Nanobody substitutions against a bacterial NmrA-like domain-containing protein

The target is a bacterial NmrA-like domain-containing protein: MPYTIVRSTQFFEFLGGIADSSAIGNVIRISPGLFQPIASDDVAAFVADAALAAPKNGIVEIAGPERGPFNEIVARYLKAAGDPREVVRDPDARYFGGKVDDRSLVPLGDARLGRIGFDEWFRRSREGA

The starting binder is a nanobody, numbered sequentially along its chain: QVQLQESGGGLVQAGGSLRLSCVASGRTFSDDAIVWFRQAPGKERKFVAAIKLGFTAYAESVKGRFTISRDNAKNTVHLQMNSLKPEDTAVYYCHSMDEQIMVLYWGKGTQVTVSS

Predicted structure:
Amino acid sequence: MPYTIVRSTQFFEFLGGIADSSAIGNVIRISPGLFQPIASDDVAAFVADAALAAPKNGIVEIAGPERGPFNEIVARYLKAAGDPREVVRDPDARYFGGKVDDRSLVPLGDARLGRIGFDEWFRRSREGA
Amino acid sequence: QVQLQESGGGLVQAGGSLRLSCVASGRTFSDDAIVWFRQAPGKERKFVAAIKLGFTAYAESVKGRFTISRDNAKNTVHLQMNSLKPEDTAVYYCHSMDEQIMVLYWGKGTQVTVSS
């Protein structure tokens, strides 16, 4: 049967939960491995397009437009949200029980990039849209 | 391919409640991230709520009214929707993601209609 498999990086919408689940008191330990979060609205749009298109019988990768260290992106979110908790860079920190390095949380190959970066996503999330 | 099954939609008056369920055919959800999206007629599909191991996330428009939960014994994720408003009218979709680079699975959706 024809198919298209969509493989996505983690959502911007997870940042608050990631911080909370990684916290011990006021300290949040996050790996510095590369991270390339995507807005859920971009994922939803891509899935809608893929559902209408002819099947590719292969893998399509999608990611957000901005790649950077996971710990720094989490820290950027907390600062924007007014959250005073400290993000500590921890190369041994895991995510979903898995080791995190510079290949773990970014696309395996070429990827279609979403259009919504951190600032736009954060602005939208505050507006309730 | 894995097929997700959403259920629990229907017609309800404003102020009422509905409980949506999501289950995958032939797979266990216990470690998956499960995300609900909704799509109103003529609008883009929008994030509603997510549950992952260790946390939940909500769109601001539903925070305090909707609760996502996981029942590992039944391999099911629920979206409890309280204090429903006409603007909550949409087809609700469940997505499942099962790794650090997430392979997406999605269903056909369940209709929720909130009358004023």

All structures and binding effects here are computed predictions that only experiments could confirm.

What happens when the binder takes K52→R/L53→V in CDR2? The pair is predicted to diminish binding greatly, so the starting sequence remains the working design. Binder K52 hydrogen-bonds to target Q10 and lies against target F14 and F96, while binder L53 only grazes F96. The variant has no reliable pose. Arginine's broader tip may fit poorly among those rings, but the substitutions cannot be judged separately.

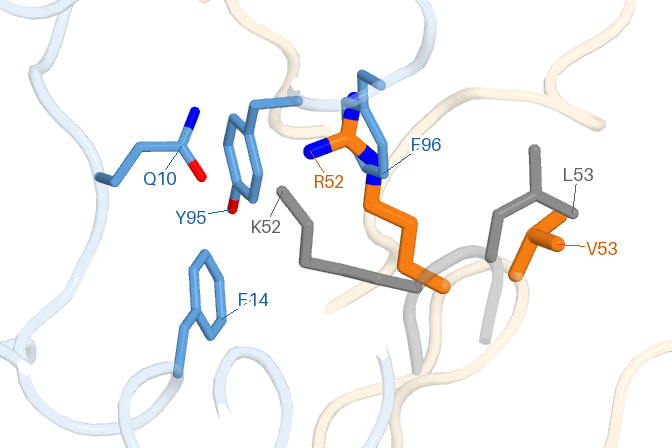
K52→R/L53→V is overlaid on the earlier pose, with old side chains in gray, new ones in orange and target Q10, F14, Y95 and F96 in blue. Dashes in these pictures mark polar contacts in a single prediction; the text follows the consensus of the predictions, so the two can differ.

How does I101→Y in CDR3 fare? Predicted binding is about the same, and the substitution is not kept. Isoleucine touches target R7, S104, L105 and V106, whereas tyrosine retains only R7. New contacts elsewhere, including binder W106 with target A51, may offset the losses.

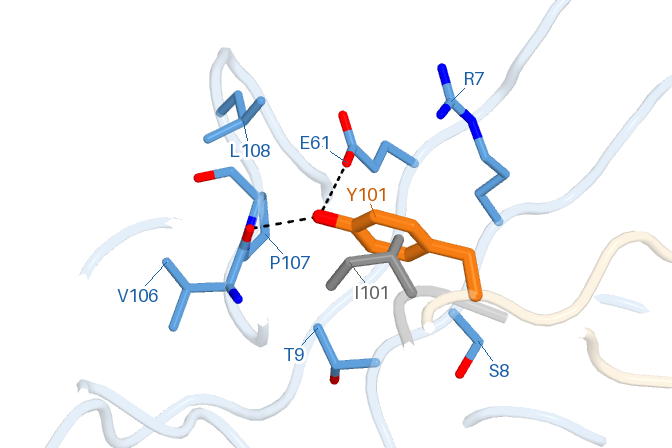
I101→Y is shown with target R7, T9, V106 and L108.

What does Q100→I/M102→L do in the same loop? It underperforms in silico and is dropped. Binder Q100 hydrogen-bonds to the backbone of target Y95 and G98. Binder M102 pairs its backbone with target S8 and rests against target Q10, F11 and F14. Isoleucine cannot make glutamine's side-chain bonds, a plausible cost, but the new pose is uncertain and leucine may also contribute.

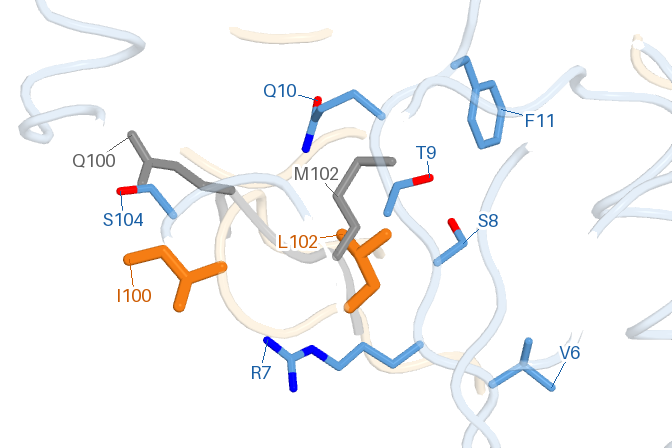
Q100→I/M102→L is shown with target S8, Q10 and F11.

What follows from shortening a CDR3 side chain with L104→A? It is predicted to diminish binding, so leucine stays. Binder L104 makes a backbone-to-backbone hydrogen bond with target V6 and nestles against target V6 and S8. Alanine holds no stable contact, the pose shifts, and binder K46 loses its salt bridge to target D41. Leucine's nonpolar bulk probably helps seat the loop along the target strand.

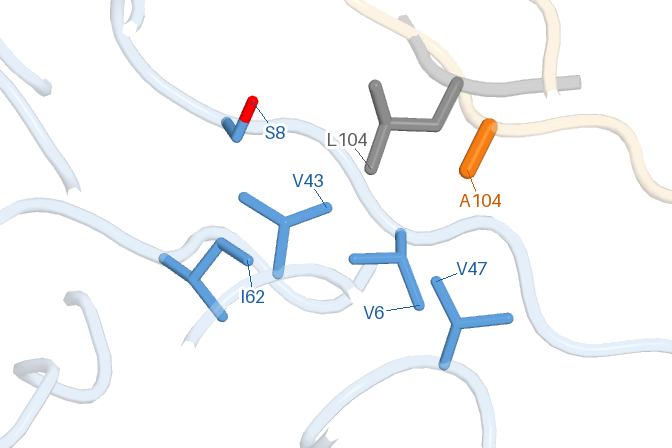
L104→A is shown with target V6, S8, V43 and V47.

How does F55→I/I101→L compare with the working design? It performs about equally in silico and is not adopted. In CDR2, binder F55 touches target F14, G17 and I18, while isoleucine touches G17 and F96. At binder position 101, leucine keeps target R7, L105 and V106 and exchanges S104 for T9 and L108. Both positions stay hydrophobic, which may explain the tolerance, although opposing effects could also cancel.

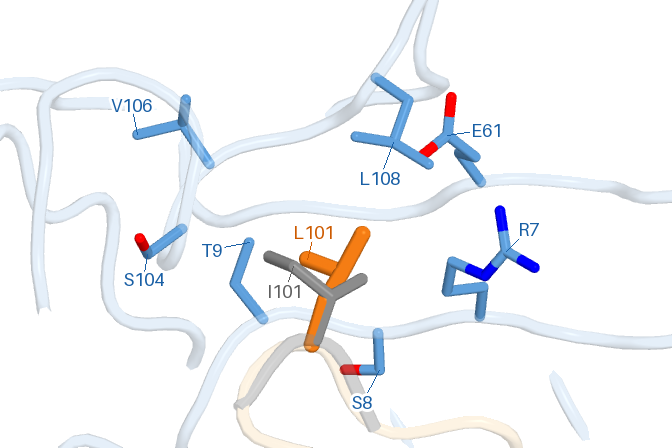
I101→L is shown with target R7, T9, V106 and L108.

What about F55→T alone? This design underperforms in silico and is set aside. Threonine still reaches target F14 and G17 but loses I18, and binder E99 and Q100 lose their backbone hydrogen bonds to target Q10. A small, partly polar side chain probably covers this helical patch less well, since target G17 has no side chain to help fill the space.

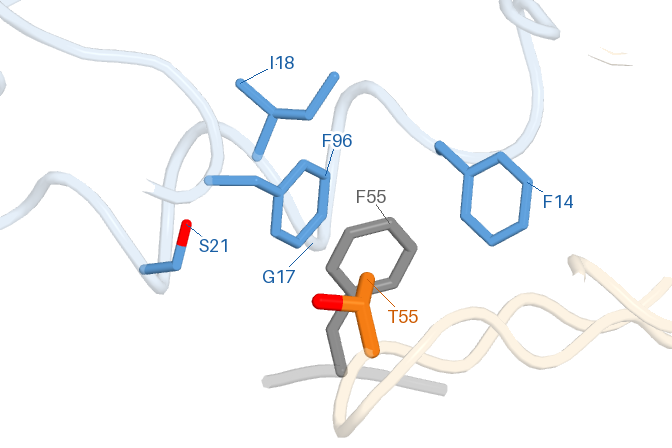
F55→T is shown with target F14, G17 and I18.

Where does A57→G/L104→R lead? It is predicted to diminish binding sharply, leaving the working design unchanged. Binder A57 only brushes target E13, whereas binder L104 sits against target V6 and S8. No dependable pose emerges. A charge may be unwelcome where leucine meets valine, though glycine could also loosen CDR2.

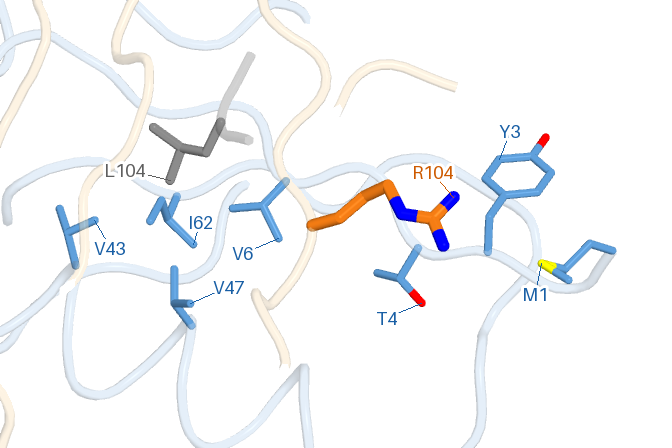
L104→R is overlaid on the earlier pose near target V6, V43, V47 and I62.

What is the effect of A50→V/F55→S in CDR2? The design underperforms by a wide margin in silico and is discarded. Binder A50 lies just within reach of target F14, which binder F55 also contacts. The variant cannot be placed with confidence. Serine may leave the helix poorly covered, as suspected for threonine, and valine may add crowding, but neither effect is isolated.

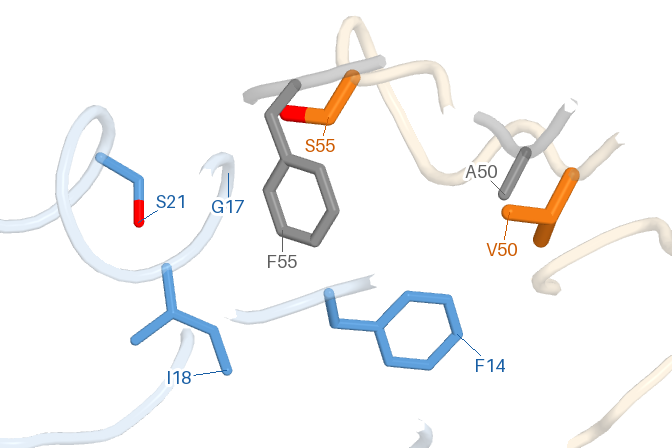
A50→V/F55→S is shown with target F14, G17, I18 and S21.

What happens when CDR3 takes the charged pair M102→R/V103→E? It is predicted to boost binding greatly and becomes the working design. Binder R102 keeps the backbone pairing with target S8 and gives up methionine's contacts with target Q10, F11 and F14. It adds a hydrogen bond to the S8 backbone and a salt bridge to target E61. Binder E103 settles against target I5, which valine only skims.

Elsewhere, binder A33 gains contact with target F14, while the salt bridge from binder K46 to target D41 disappears. Arginine's long reach to the acidic E61 is an appealing explanation, but the gain belongs to the pair.

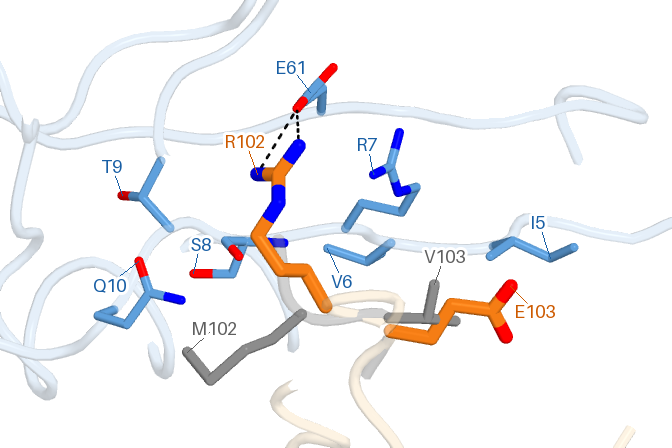
M102→R/V103→E is shown with target I5, S8 and E61.

How does A59→I/M97→N fare on this background? It underperforms in silico and is not kept. Binder A59 has no stable contact, and isoleucine barely reaches target R124 and G128. In CDR3, binder M97 spans target S8, Q10 and F11, whereas asparagine retains only F11. Binder E99 also loses a hydrogen bond to target Q10. The shorter, polar asparagine may fill this space poorly, though isoleucine could share the blame.

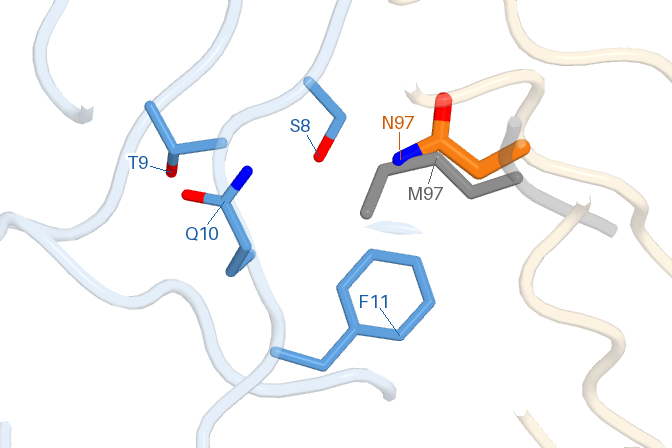
M97→N is shown with target S8, T9, Q10 and F11.

What does adding a hydroxyl through F55→Y do? It is predicted to boost binding, and Y55 joins R102 and E103 in the working design. Tyrosine covers target F14, G16 and G17, just as phenylalanine does on this background, and binder E99 gains contact with target Y95. A flat ring seems suited to the exposed glycines of the helix, but the contacts do not show what the hydroxyl adds.

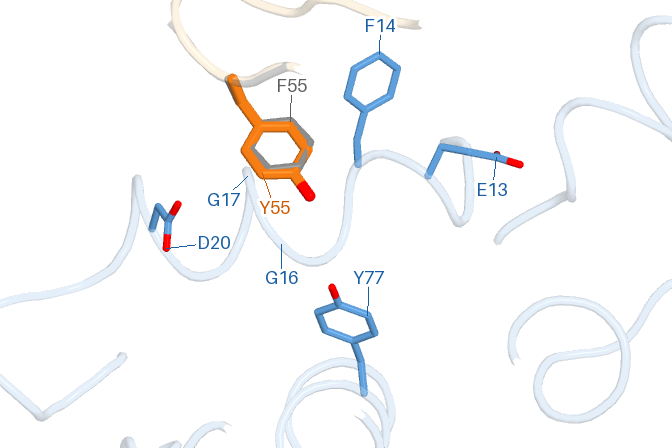
F55→Y is shown with target F14, G16, G17 and D20.

How does the binder respond to E103→M? The substitution is predicted to diminish binding greatly, so glutamate stays. Binder E103 touches only target I5, and the methionine variant yields no trustworthy pose. That modest contact does not explain so large an effect, but the result suggests that glutamate matters in its own right alongside binder R102.

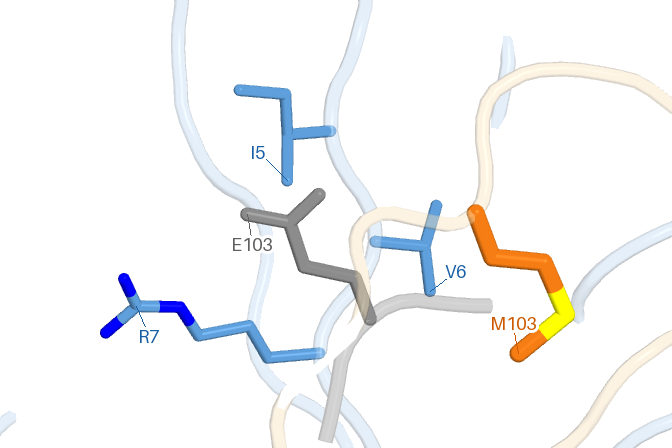
E103→M is overlaid on the earlier pose beside target I5, V6 and R7.

What comes of V35→E/Y55→R? It underperforms the working design in silico and is dropped. In CDR1, binder V35 touches target F11 and F14. Glutamate keeps F11 and hydrogen-bonds to target S40, but loses F14 and sits near the like charge of target E13. At binder position 55, arginine retains only target G17. Both repulsion and reduced nonpolar packing could contribute.

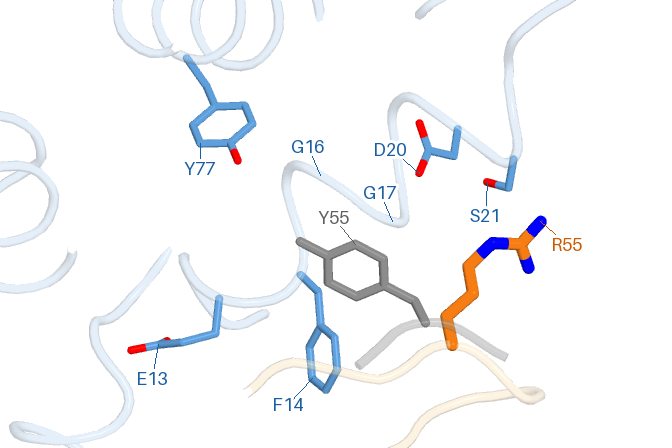
Y55→R is shown with target E13, F14, G16 and G17.

And Y55→N by itself? It is predicted to diminish binding, so tyrosine is retained. Asparagine keeps target G17 and gains a hydrogen bond to target S21, but leaves F14 and G16. The new bond apparently cannot replace a broad, largely nonpolar surface.

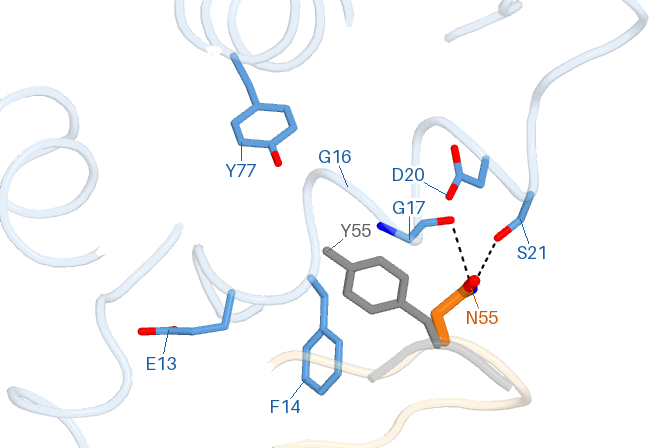
Y55→N is shown with target F14, G16, G17 and S21.

What does A33→S do in CDR1? Predicted binding is essentially unchanged, and alanine stays. Either side chain touches target F14, suggesting room for a small hydroxyl. Binder E99 loses its packing against target Y95 at no evident cost, so that contact alone is unlikely to explain tyrosine's advantage at binder position 55.

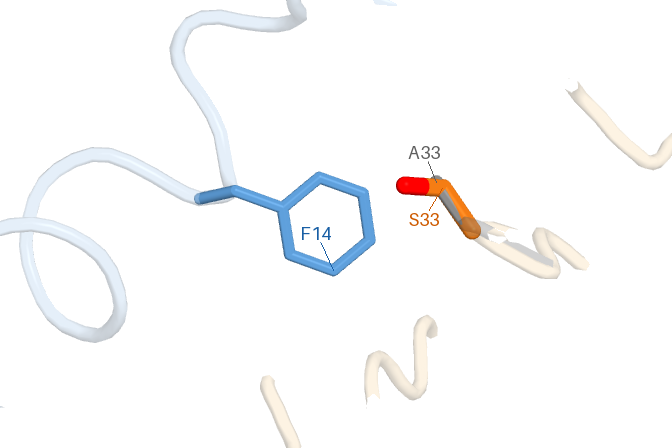
A33→S is shown with target F14.

The best design overall carries F55→Y/M102→R/V103→E and far outperforms the start in silico, with a confidently modelled interface: QVQLQESGGGLVQAGGSLRLSCVASGRTFSDDAIVWFRQAPGKERKFVAAIKLGYTAYAESVKGRFTISRDNAKNTVHLQMNSLKPEDTAVYYCHSMDEQIRELYWGKGTQVTVSS

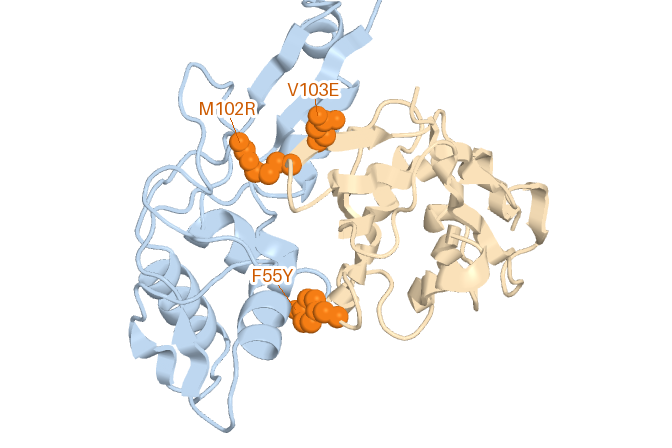
The whole final complex is shown with the target in pale blue, the binder in pale orange and the side chains that differ from the start as orange spheres.

The predictions favor a binder whose CDR3 pairs its backbone with target V6 and S8. In that loop they favor arginine at 102 reaching target E61, glutamate at 103 beside target I5, and a nonpolar leucine at 104 against target V6 and V43. Binder position 55 does best with a bulky, largely nonpolar side chain, especially tyrosine, over target F14, G16 and G17. Binder V35 and M97 supply hydrophobic packing around target F11, and binder K52 lies against target F14 and F96, though these are tested only in paired substitutions. Binder positions 33 and 101 appear more tolerant. The predictions argue against small polar residues at 55, methionine at 103 and truncation at 104, and, less certainly, against a positive charge at 104 or an acid near target E13.